Tuning a nanobody against a putative formaldehyde-activating enzyme

The target is a putative glutathione-dependent formaldehyde-activating enzyme from Actinomycetes.

Target sequence: MSTTDTPSSSSPSLSASPRTRTRTGHCLCGSISYRFDAEPVATVVCHCGHCQRHTGSAFSVNVLVPRHSLHVEGTPKTVQTTGVENGNLRDRQFCGDCGTPIFTVLHEQPDLVIVKAGTLDDRTGIEPSAEVWRRRAQDWIAPAAHRPLFEGDLT

Starting nanobody: QVQLQESGGGLVQAGGSLRLSCTTSGFTLGILRESWFRQAPGEEREFVGAIFVLSGVTYYADSVKGRFTISRDNAKNTFYLQMNSLKTEDTAVYYCAAAGFRAPLGFETEDFNYWGQGTQVTVSS

Folding the sequences together gives this model.
Amino acid sequence: MSTTDTPSSSSPSLSASPRTRTRTGHCLCGSISYRFDAEPVATVVCHCGHCQRHTGSAFSVNVLVPRHSLHVEGTPKTVQTTGVENGNLRDRQFCGDCGTPIFTVLHEQPDLVIVKAGTLDDRTGIEPSAEVWRRRAQDWIAPAAHRPLFEGDLT
Amino acid sequence: QVQLQESGGGLVQAGGSLRLSCTTSGFTLGILRESWFRQAPGEEREFVGAIFVLSGVTYYADSVKGRFTISRDNAKNTFYLQMNSLKTEDTAVYYCAAAGFRAPLGFETEDFNYWGQGTQVTVSS
């Protein structure tokens, strides 16, 4: 004898959102590829020193995605870093074959994963909504108008 | 500390519309999610909808999808719940809520750090 409770589900899944499209990406050599269906919860420019070193660039464009929505083929290598000022542990992931930085796992917010925007197959329309670690920014990079500026991280 | 204040509640006829506001004040820079919940008499507080502050992405409970819309005015640190096609079962105390970056990412009451006092919405038939 089974009773069917049809729950009046009032809480949506973060892995599915209205008007969602699948986004895909891969590292330079293709050994690691991924997809996600959820809309990013933010896209941020990060000026911190670790992002500069990890990407080999003046900053990183980080797409914050619900972790459970991300599906990965292949196995990235990981290096863990500790934030110089805040002590936050980060798993910085990259392709072991080609070196491409691809993800960052946030120990202080395990429900999110950072996808490096440069690895997206469709990079059009990327629009950062905030800048973090602004005090570490290279002097020649002016702050964008109309974006919140965080001197440190999002916390 | 972050303070939340709802306004705009009241009495409305079924089929009508009402707009609630929630103004945030205090140290708001770290607030990344804003949400509406509601509680009918004798019921548990239930999720209505949420907005991610930095992306503008919104999520809604199935019971209000297509009728309710959340929006935000960044300059005023105010977010809104536009309620259209109201039904008597929408009668409840409505609460605004907010969460910082470190809060769990879900849409349950325990996933939100800050709460307003509530505003009554009564939908008459």
């Amino acid at each position: 004898m089974s009773t069917t409770d049809t729950p009046s589900s009032s809480s949506p899944s973060l892995s599915a959102s209205p008007r969602t499209r699948t986004r895909t990406g891969h590292c330079l050599c293709g050994s690691i590829s991924y997809r996600f269906d959820a809309e990013p919860v933010a896209t941020v420019v990060c000026h911190c020193g670790h992002c500069q070193r990890h990407t080999g660039s003046a900053f990183s464009v980080n797409v914050l995605v619900p972790r459970h929505s991300l599906h990965v083929e292949g196995t990235p290598k990981t290096v863990q870093t500790t934030g110089v000022e805040n002590g936050n542990l980060r798993d910085r992931q990259f392709c072991g074959d080609c070196g491409t930085p691809i993800f960052t796992v946030l120990h202080e917010q395990p429900d999110l994963v950072i996808v490096k925007a440069g690895t997206l197959d469709d990079r059009t329309g990327i629009e950062p909504s905030a800048e973090v670690w602004r005090r570490r920014a290279q002097d020649w990079i002016a702050p964008a108008a109309h974006r919140p500026l965080f001197e440190g991280d999002l916390t | 500390q972050v303070q939340l204040q709802e306004s705009g509640g009241g009495l409305v006829q079924a089929g009508g519309s009402l707009r609630l506001s929630c103004t945030t004040s205090g140290f708001t820079l770290g607030i990344l999610r804003e949400s509406w919940f509601r509680q009918a008499p004798g019921e548990e507080r239930e999720f209505v909808g949420a907005i991610f502050v930095l992306s503008g992405v919104t999520y809604y409970a199935d019971s209000v999808k297509g009728r309710f819309t959340i929006s935000r005015d960044n300059a005023k640190n105010t977010f809104y719940l536009q309620m259209n096609s109201l039904k008597t079962e929408d009668t409840a105390v409505y609460y605004c809520a907010a969460a910082g970056f470190r809060a769990p990412l879900g849409f349950e009451t325990e996933d939100f750090n800050y709460w307003g006092q509530g505003t009554q919405v009564t939908v008459s038939s």

Every structure here is a computed model, so read each effect on binding as a prediction rather than a measurement.

The first design makes F52H and Y59F in the binder's CDR2. In the starting nanobody, our initial incumbent, F52 rests against target L14 and V41, and Y59 against target P12, L14 and S17. The pair is predicted to be very harmful, and no reliable binding pose emerges. Polar histidine may suit the leucine and valine poorly, though the loss of the tyrosine hydroxyl could also matter.

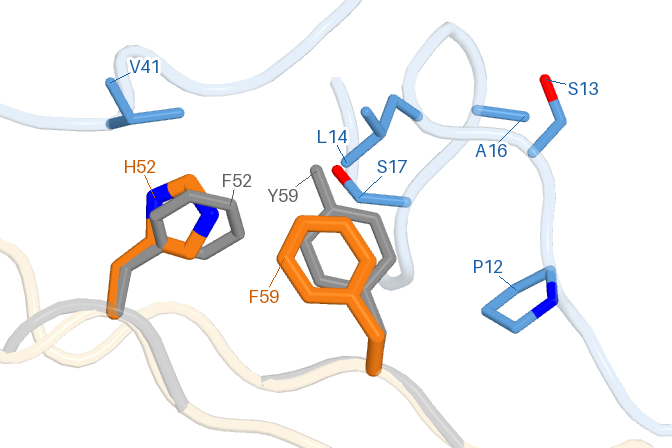
F52H and Y59F overlaid on the incumbent's pose near target P12, L14 and V41, with old side chains gray, new ones orange and target residues blue. These views use one predicted model apiece and draw its polar contacts as dashes; some don't hold up in repeat predictions, and the text doesn't count them.

In CDR3, the next design combines F101W and R102G. Binder F101 lies against target E108, Q109, L112, L154 and T155, with a backbone hydrogen bond to Q109. Binder R102 hydrogen-bonds to target N88 and touches target E108 and T155. This design scores far below the incumbent and has no dependable pose. Tryptophan may be too large for the site, or glycine may loosen the loop.

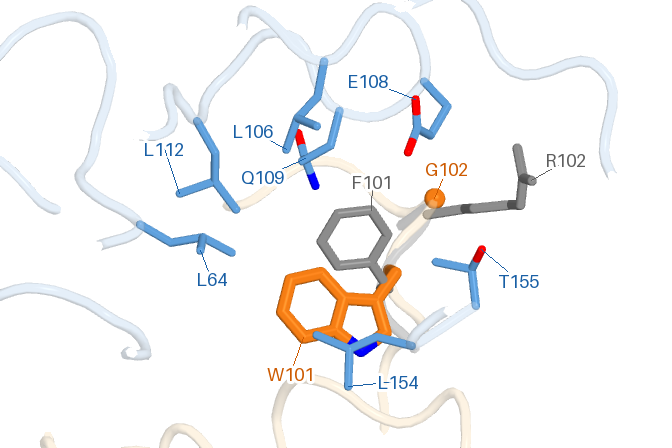
F101W and R102G beside target E108, Q109, L112 and L154.

F52I, Y59L, F101Y and G106W come together. They alter the binder rings that cover target L14, V41 and L112, along with a glycine that has no lasting contact. The result is a much poorer predicted binder, which cannot be placed with confidence. Losing flat aromatic surfaces and adding bulk in CDR3 are both plausible causes.

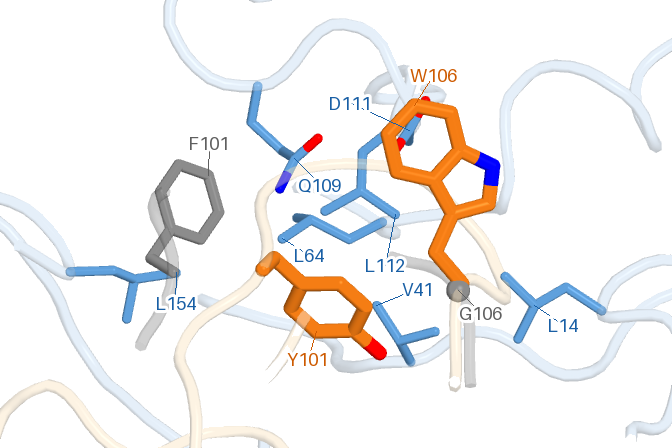
F101Y and G106W overlaid on the incumbent's pose, with target L14, Q109, L112 and L154.

Another design carries L29W, T58Y, G106L and F107M. Binder L29, in CDR1, contacts target F150, while T58 grazes target P18, G106 has no steady partner, and F107 sits on target P12 and L14. The modelled interaction gets much weaker, leaving no trustworthy contacts to inspect. The larger side chains may crowd the interface, or methionine may be a poor replacement for the ring at 107.

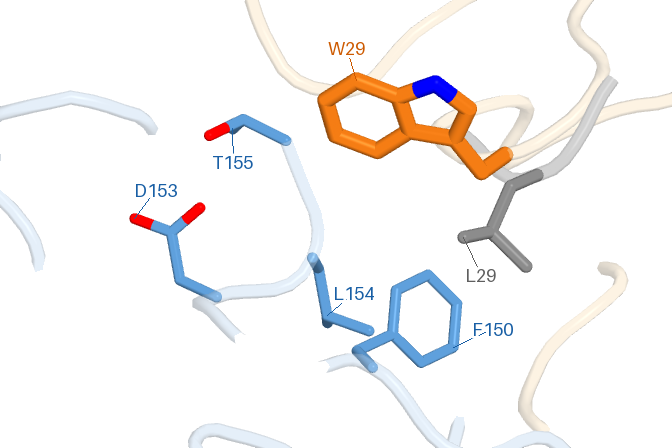
L29W overlaid on the incumbent's pose near target F150 and L154.

Next come L105K and E108T in CDR3. Binder L105 nestles against target L14, D111 and L112 and makes a backbone hydrogen bond to D111. The binder's E108 hydrogen-bonds to target S11. Together the substitutions are predicted to be strongly harmful, and the pose becomes uncertain. Lysine might look like a partner for target D111, but it probably brings a charge between leucines that favor a nonpolar neighbor.

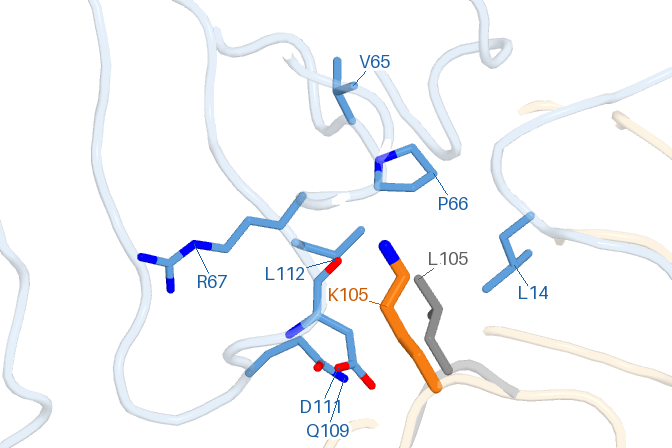
L105K overlaid on the incumbent's pose among target L14, D111 and L112.

A103H and P104N change the middle of the same loop, where A103 hydrogen-bonds through its backbone to target Q109 and P104 only brushes target D111. The design scores far below the incumbent, without a settled pose. Proline restricts the backbone and alanine takes little room, so these residues may shape the loop in ways their sparse contacts do not reveal.

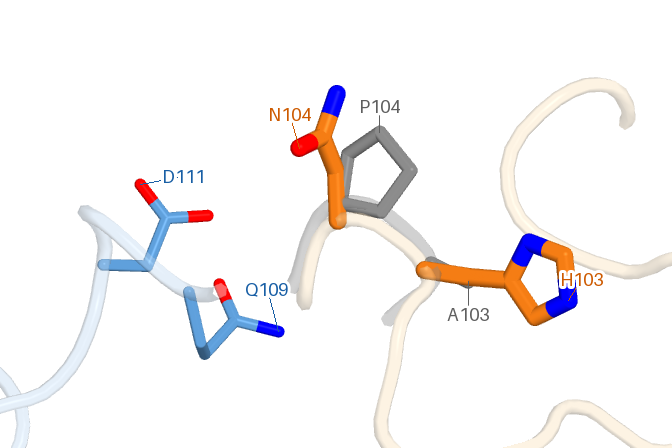
A103H and P104N next to target Q109 and D111.

Now consider R102K with G106S. The binder's arginine bonds to target N88 and leans on target E108 and T155, while the glycine has no regular contact. The pair is predicted to be harmless but brings no clear gain, so the incumbent stays. K102 still touches target E108 and T155 but loses the hydrogen bond to N88, which suggests that this bond contributes little.

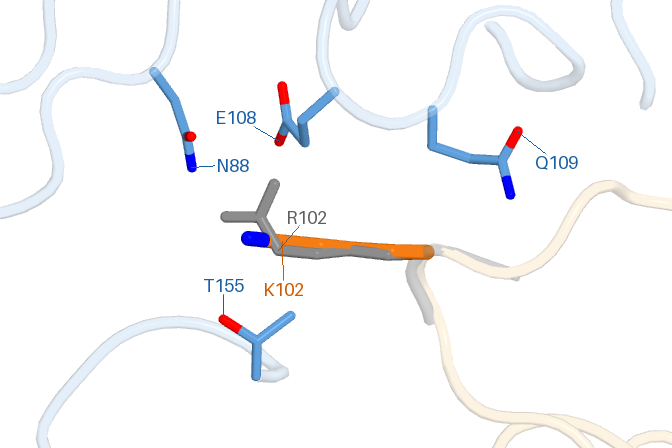
R102K with target N88, E108, Q109 and T155.

F52L, F101L, L105V and G106V all introduce aliphatic side chains. Binder F52 and L105 share target L14, F101 and L105 share target L112, and G106 has no steady partner. The modelled interaction becomes far weaker, and no convincing pose remains. Hydrophobic character alone appears insufficient, and size and shape probably matter too.

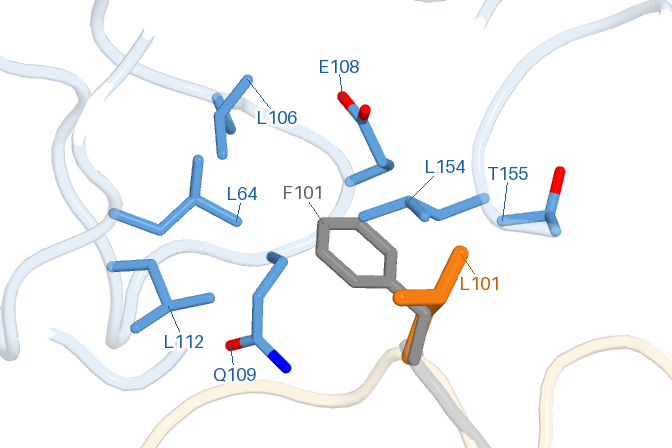
F101L overlaid on the incumbent's pose near target L64, Q109, L112 and L154.

The following design makes S55R, T58V, F101H and R102Y. Binder S55 touches target V41 and hydrogen-bonds to its backbone, T58 skims target P18, and F101 and R102 both meet target E108 and T155. This is a far poorer predicted binder with an unresolved pose. Arginine may not fit where serine approaches the target backbone, and histidine offers the leucines around position 101 a more polar ring.

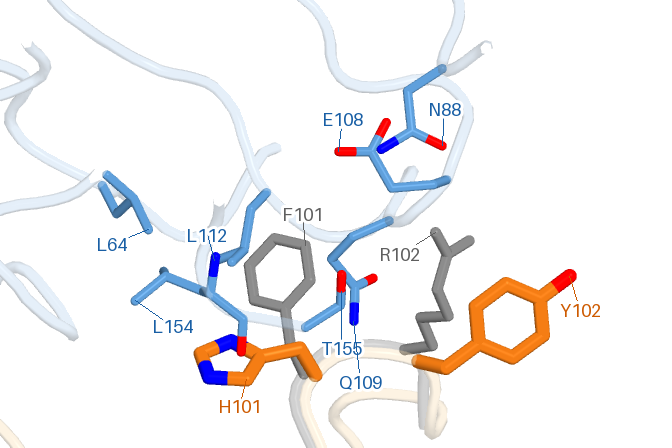
F101H and R102Y overlaid on the incumbent's pose, with target N88, E108, L112 and L154.

Y59H, F101N, R102Y and F107V are tried as a set. Binder Y59 and F107 both cover target P12 and L14, F101 reaches target L112 and L154, and R102 bonds to target N88. The set is predicted to be very harmful and yields no reliable complex. A likely reason is that smaller or more polar residues replace rings on separate hydrophobic patches at once.

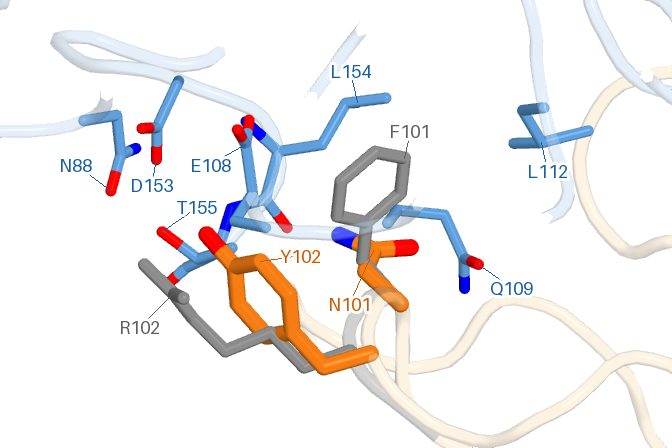
F101N and R102Y overlaid on the incumbent's pose beside target N88, Q109, L112 and L154.

L29R is then paired with A99S. Binder L29 lies against target F150, and A99 has no persistent contact. The design scores above the incumbent and replaces it, so both substitutions carry forward. R29 only grazes target L149, F150 and L154, while binder L54 gains contact with target L154 and binder R102 loses target T155. These small shifts do not clearly explain the gain, and neither substitution can be credited alone.

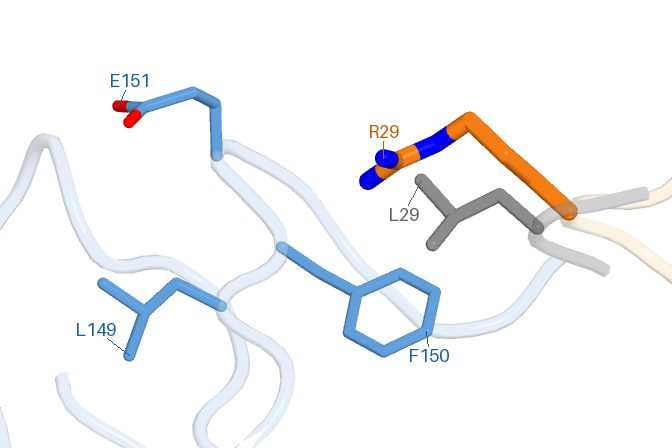
L29R beside target L149, F150 and E151.

On this background come R29W, G30D, R102H and F107H. Binder R29 and G30 both brush target L154, R102 meets target N88 and E108, and F107 now rests on target S13 and L14. The modelled interaction gets much weaker, with no dependable pose. Tryptophan at 29 and loss of phenylalanine at 107 have coincided in a poor design before, so either may be responsible, as may the other changes.

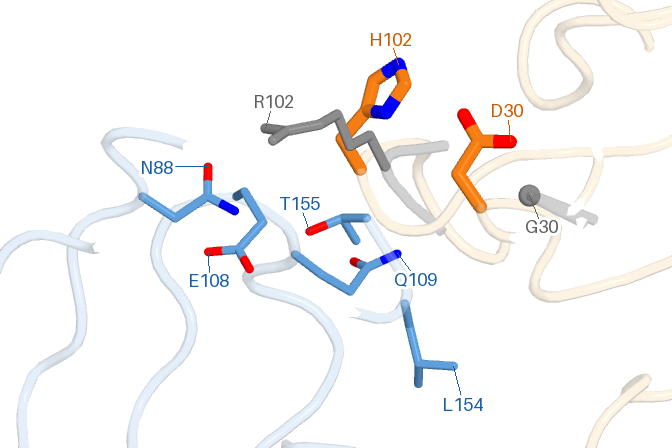
G30D and R102H with target N88, E108 and L154.

The next design combines F52V, S55L, Y59R and F107W. Binder F52, Y59 and F107 gather around target L14, while S55 and Y59 hydrogen-bond to the target backbone at V41 and L14, respectively. It scores far below the incumbent and cannot be placed reliably. Leucine cannot supply serine's side-chain hydrogen bond, and the other substitutions probably disturb the fit around target L14.

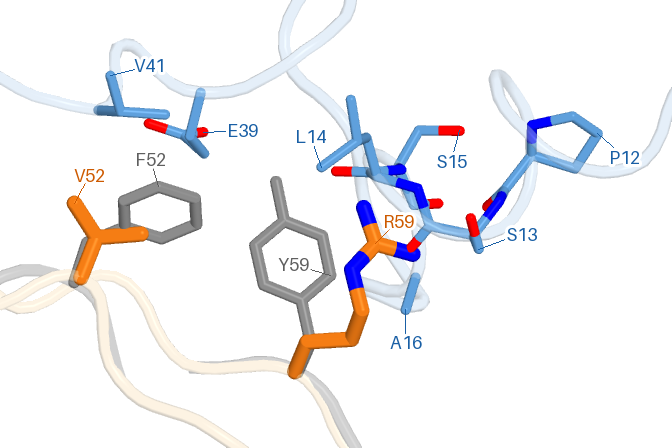
F52V and Y59R overlaid on the incumbent's pose near target P12, L14, E39 and V41.

F101R, A103D, L105W and F107H all fall in CDR3. Here F101 contacts target L64, E108, Q109, L154 and T155, and A103 bonds to target Q109. L105 lies on target Q109, D111 and L112, and F107 on target S13 and L14. A much poorer predicted binder results, again lacking a credible pose. Added charge and bulk may disrupt both the nonpolar packing and the loop's backbone hydrogen bonds.

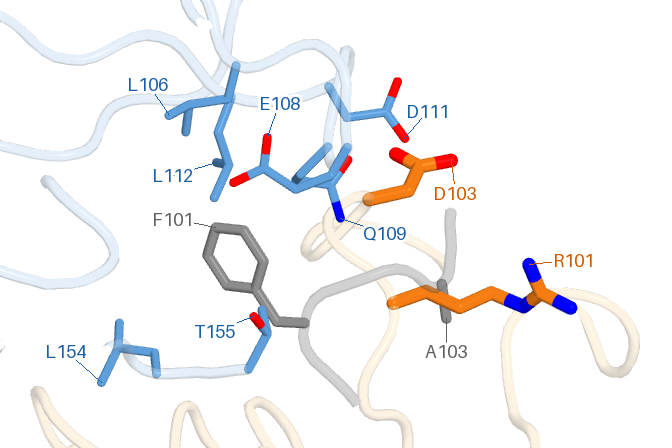
F101R and A103D overlaid on the incumbent's pose, with target E108, Q109, D111 and L154.

Another design joins L32F in CDR1 with R102G. Binder L32 has no stable contact in the incumbent, while R102 still bonds to target N88 and touches target E108. The pair is predicted to be helpful, and this design becomes the incumbent. F32 now reaches target L112, plausibly extending the hydrophobic interface, while G102 only skims target E108 and Q109. Their contributions cannot be separated. Still, glycine is acceptable here, which points to F101W as the likelier problem when it accompanied R102G.

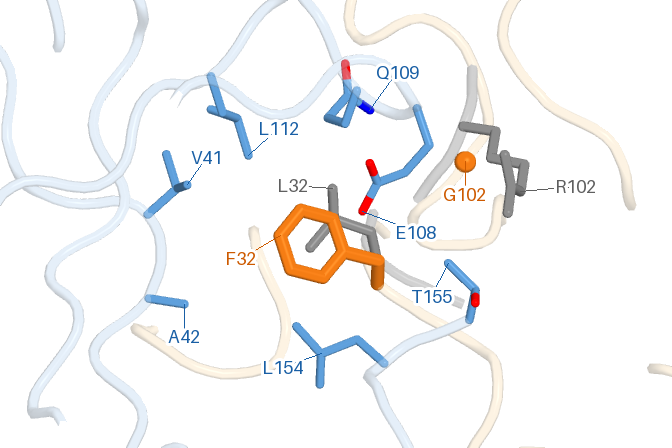
L32F and R102G among target V41, E108, Q109 and L112.

G30E, I31L and R33L in CDR1 are combined with E108K in CDR3. None of these CDR1 residues has a steady target contact, and binder E108 by now only grazes target S11. The modelled interaction gets stronger, and all of the substitutions are kept. The new residues make no lasting contacts either, but binder F32 gains contact with target V41. Its altered neighbors may position the ring better, although the contacts do not establish a cause.

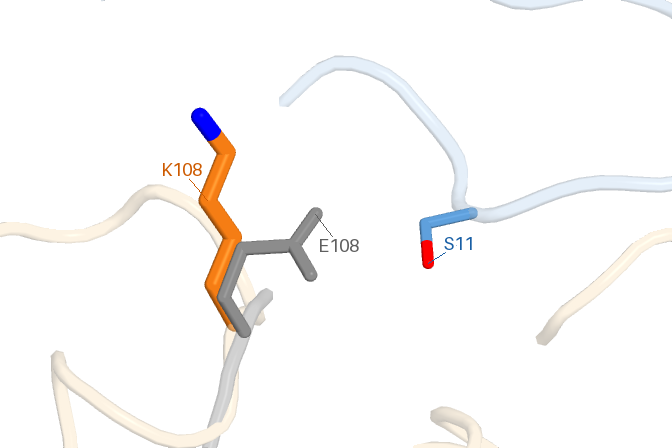
Binder substitution E108K near target S11.

This design is the best overall and a far better predicted binder than the start. It carries L29R, G30E, I31L, L32F, R33L, A99S, R102G and E108K.

Final nanobody: QVQLQESGGGLVQAGGSLRLSCTTSGFTRELFLESWFRQAPGEEREFVGAIFVLSGVTYYADSVKGRFTISRDNAKNTFYLQMNSLKTEDTAVYYCAASGFGAPLGFKTEDFNYWGQGTQVTVSS

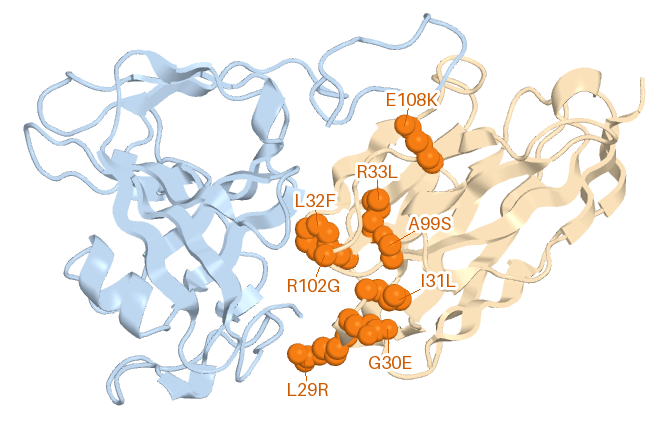
The whole final complex, with the target pale blue, the binder pale orange and side chains that differ from the start as orange spheres.

For this target, the predictions favor a closely fitted hydrophobic interface rich in aromatic rings. Binder F52, Y59, L105 and F107 surround target L14, with framework F47 nearby on target S11 and P12. Binder F101 packs against target L64 and L154, and F32 spans the target's strand residues V41 and L112. Aliphatic L54 covers target A42, A130 and L154, while V57 touches target E39.

The favored polar contacts largely involve backbone. Binder F101 and A103 use theirs to bond to target Q109, L105 to target D111, and L54 to target S129. In turn, the hydroxyls of S55 and Y59 and the long side chain of R29 reach the target backbone at V41, L14 and L149, respectively.

The predictions argue against resizing or adding polarity to binder F52, F101, L105 and F107, and for retaining S55, Y59, A103 and P104, though these positions were only changed alongside others. Position 102 can accept lysine or glycine, and the hydrogen bonds to target N88 and S11 appear dispensable. The predicted gains all come from designs that keep the central contacts and adjust their surroundings, each with at least one substitution in CDR1.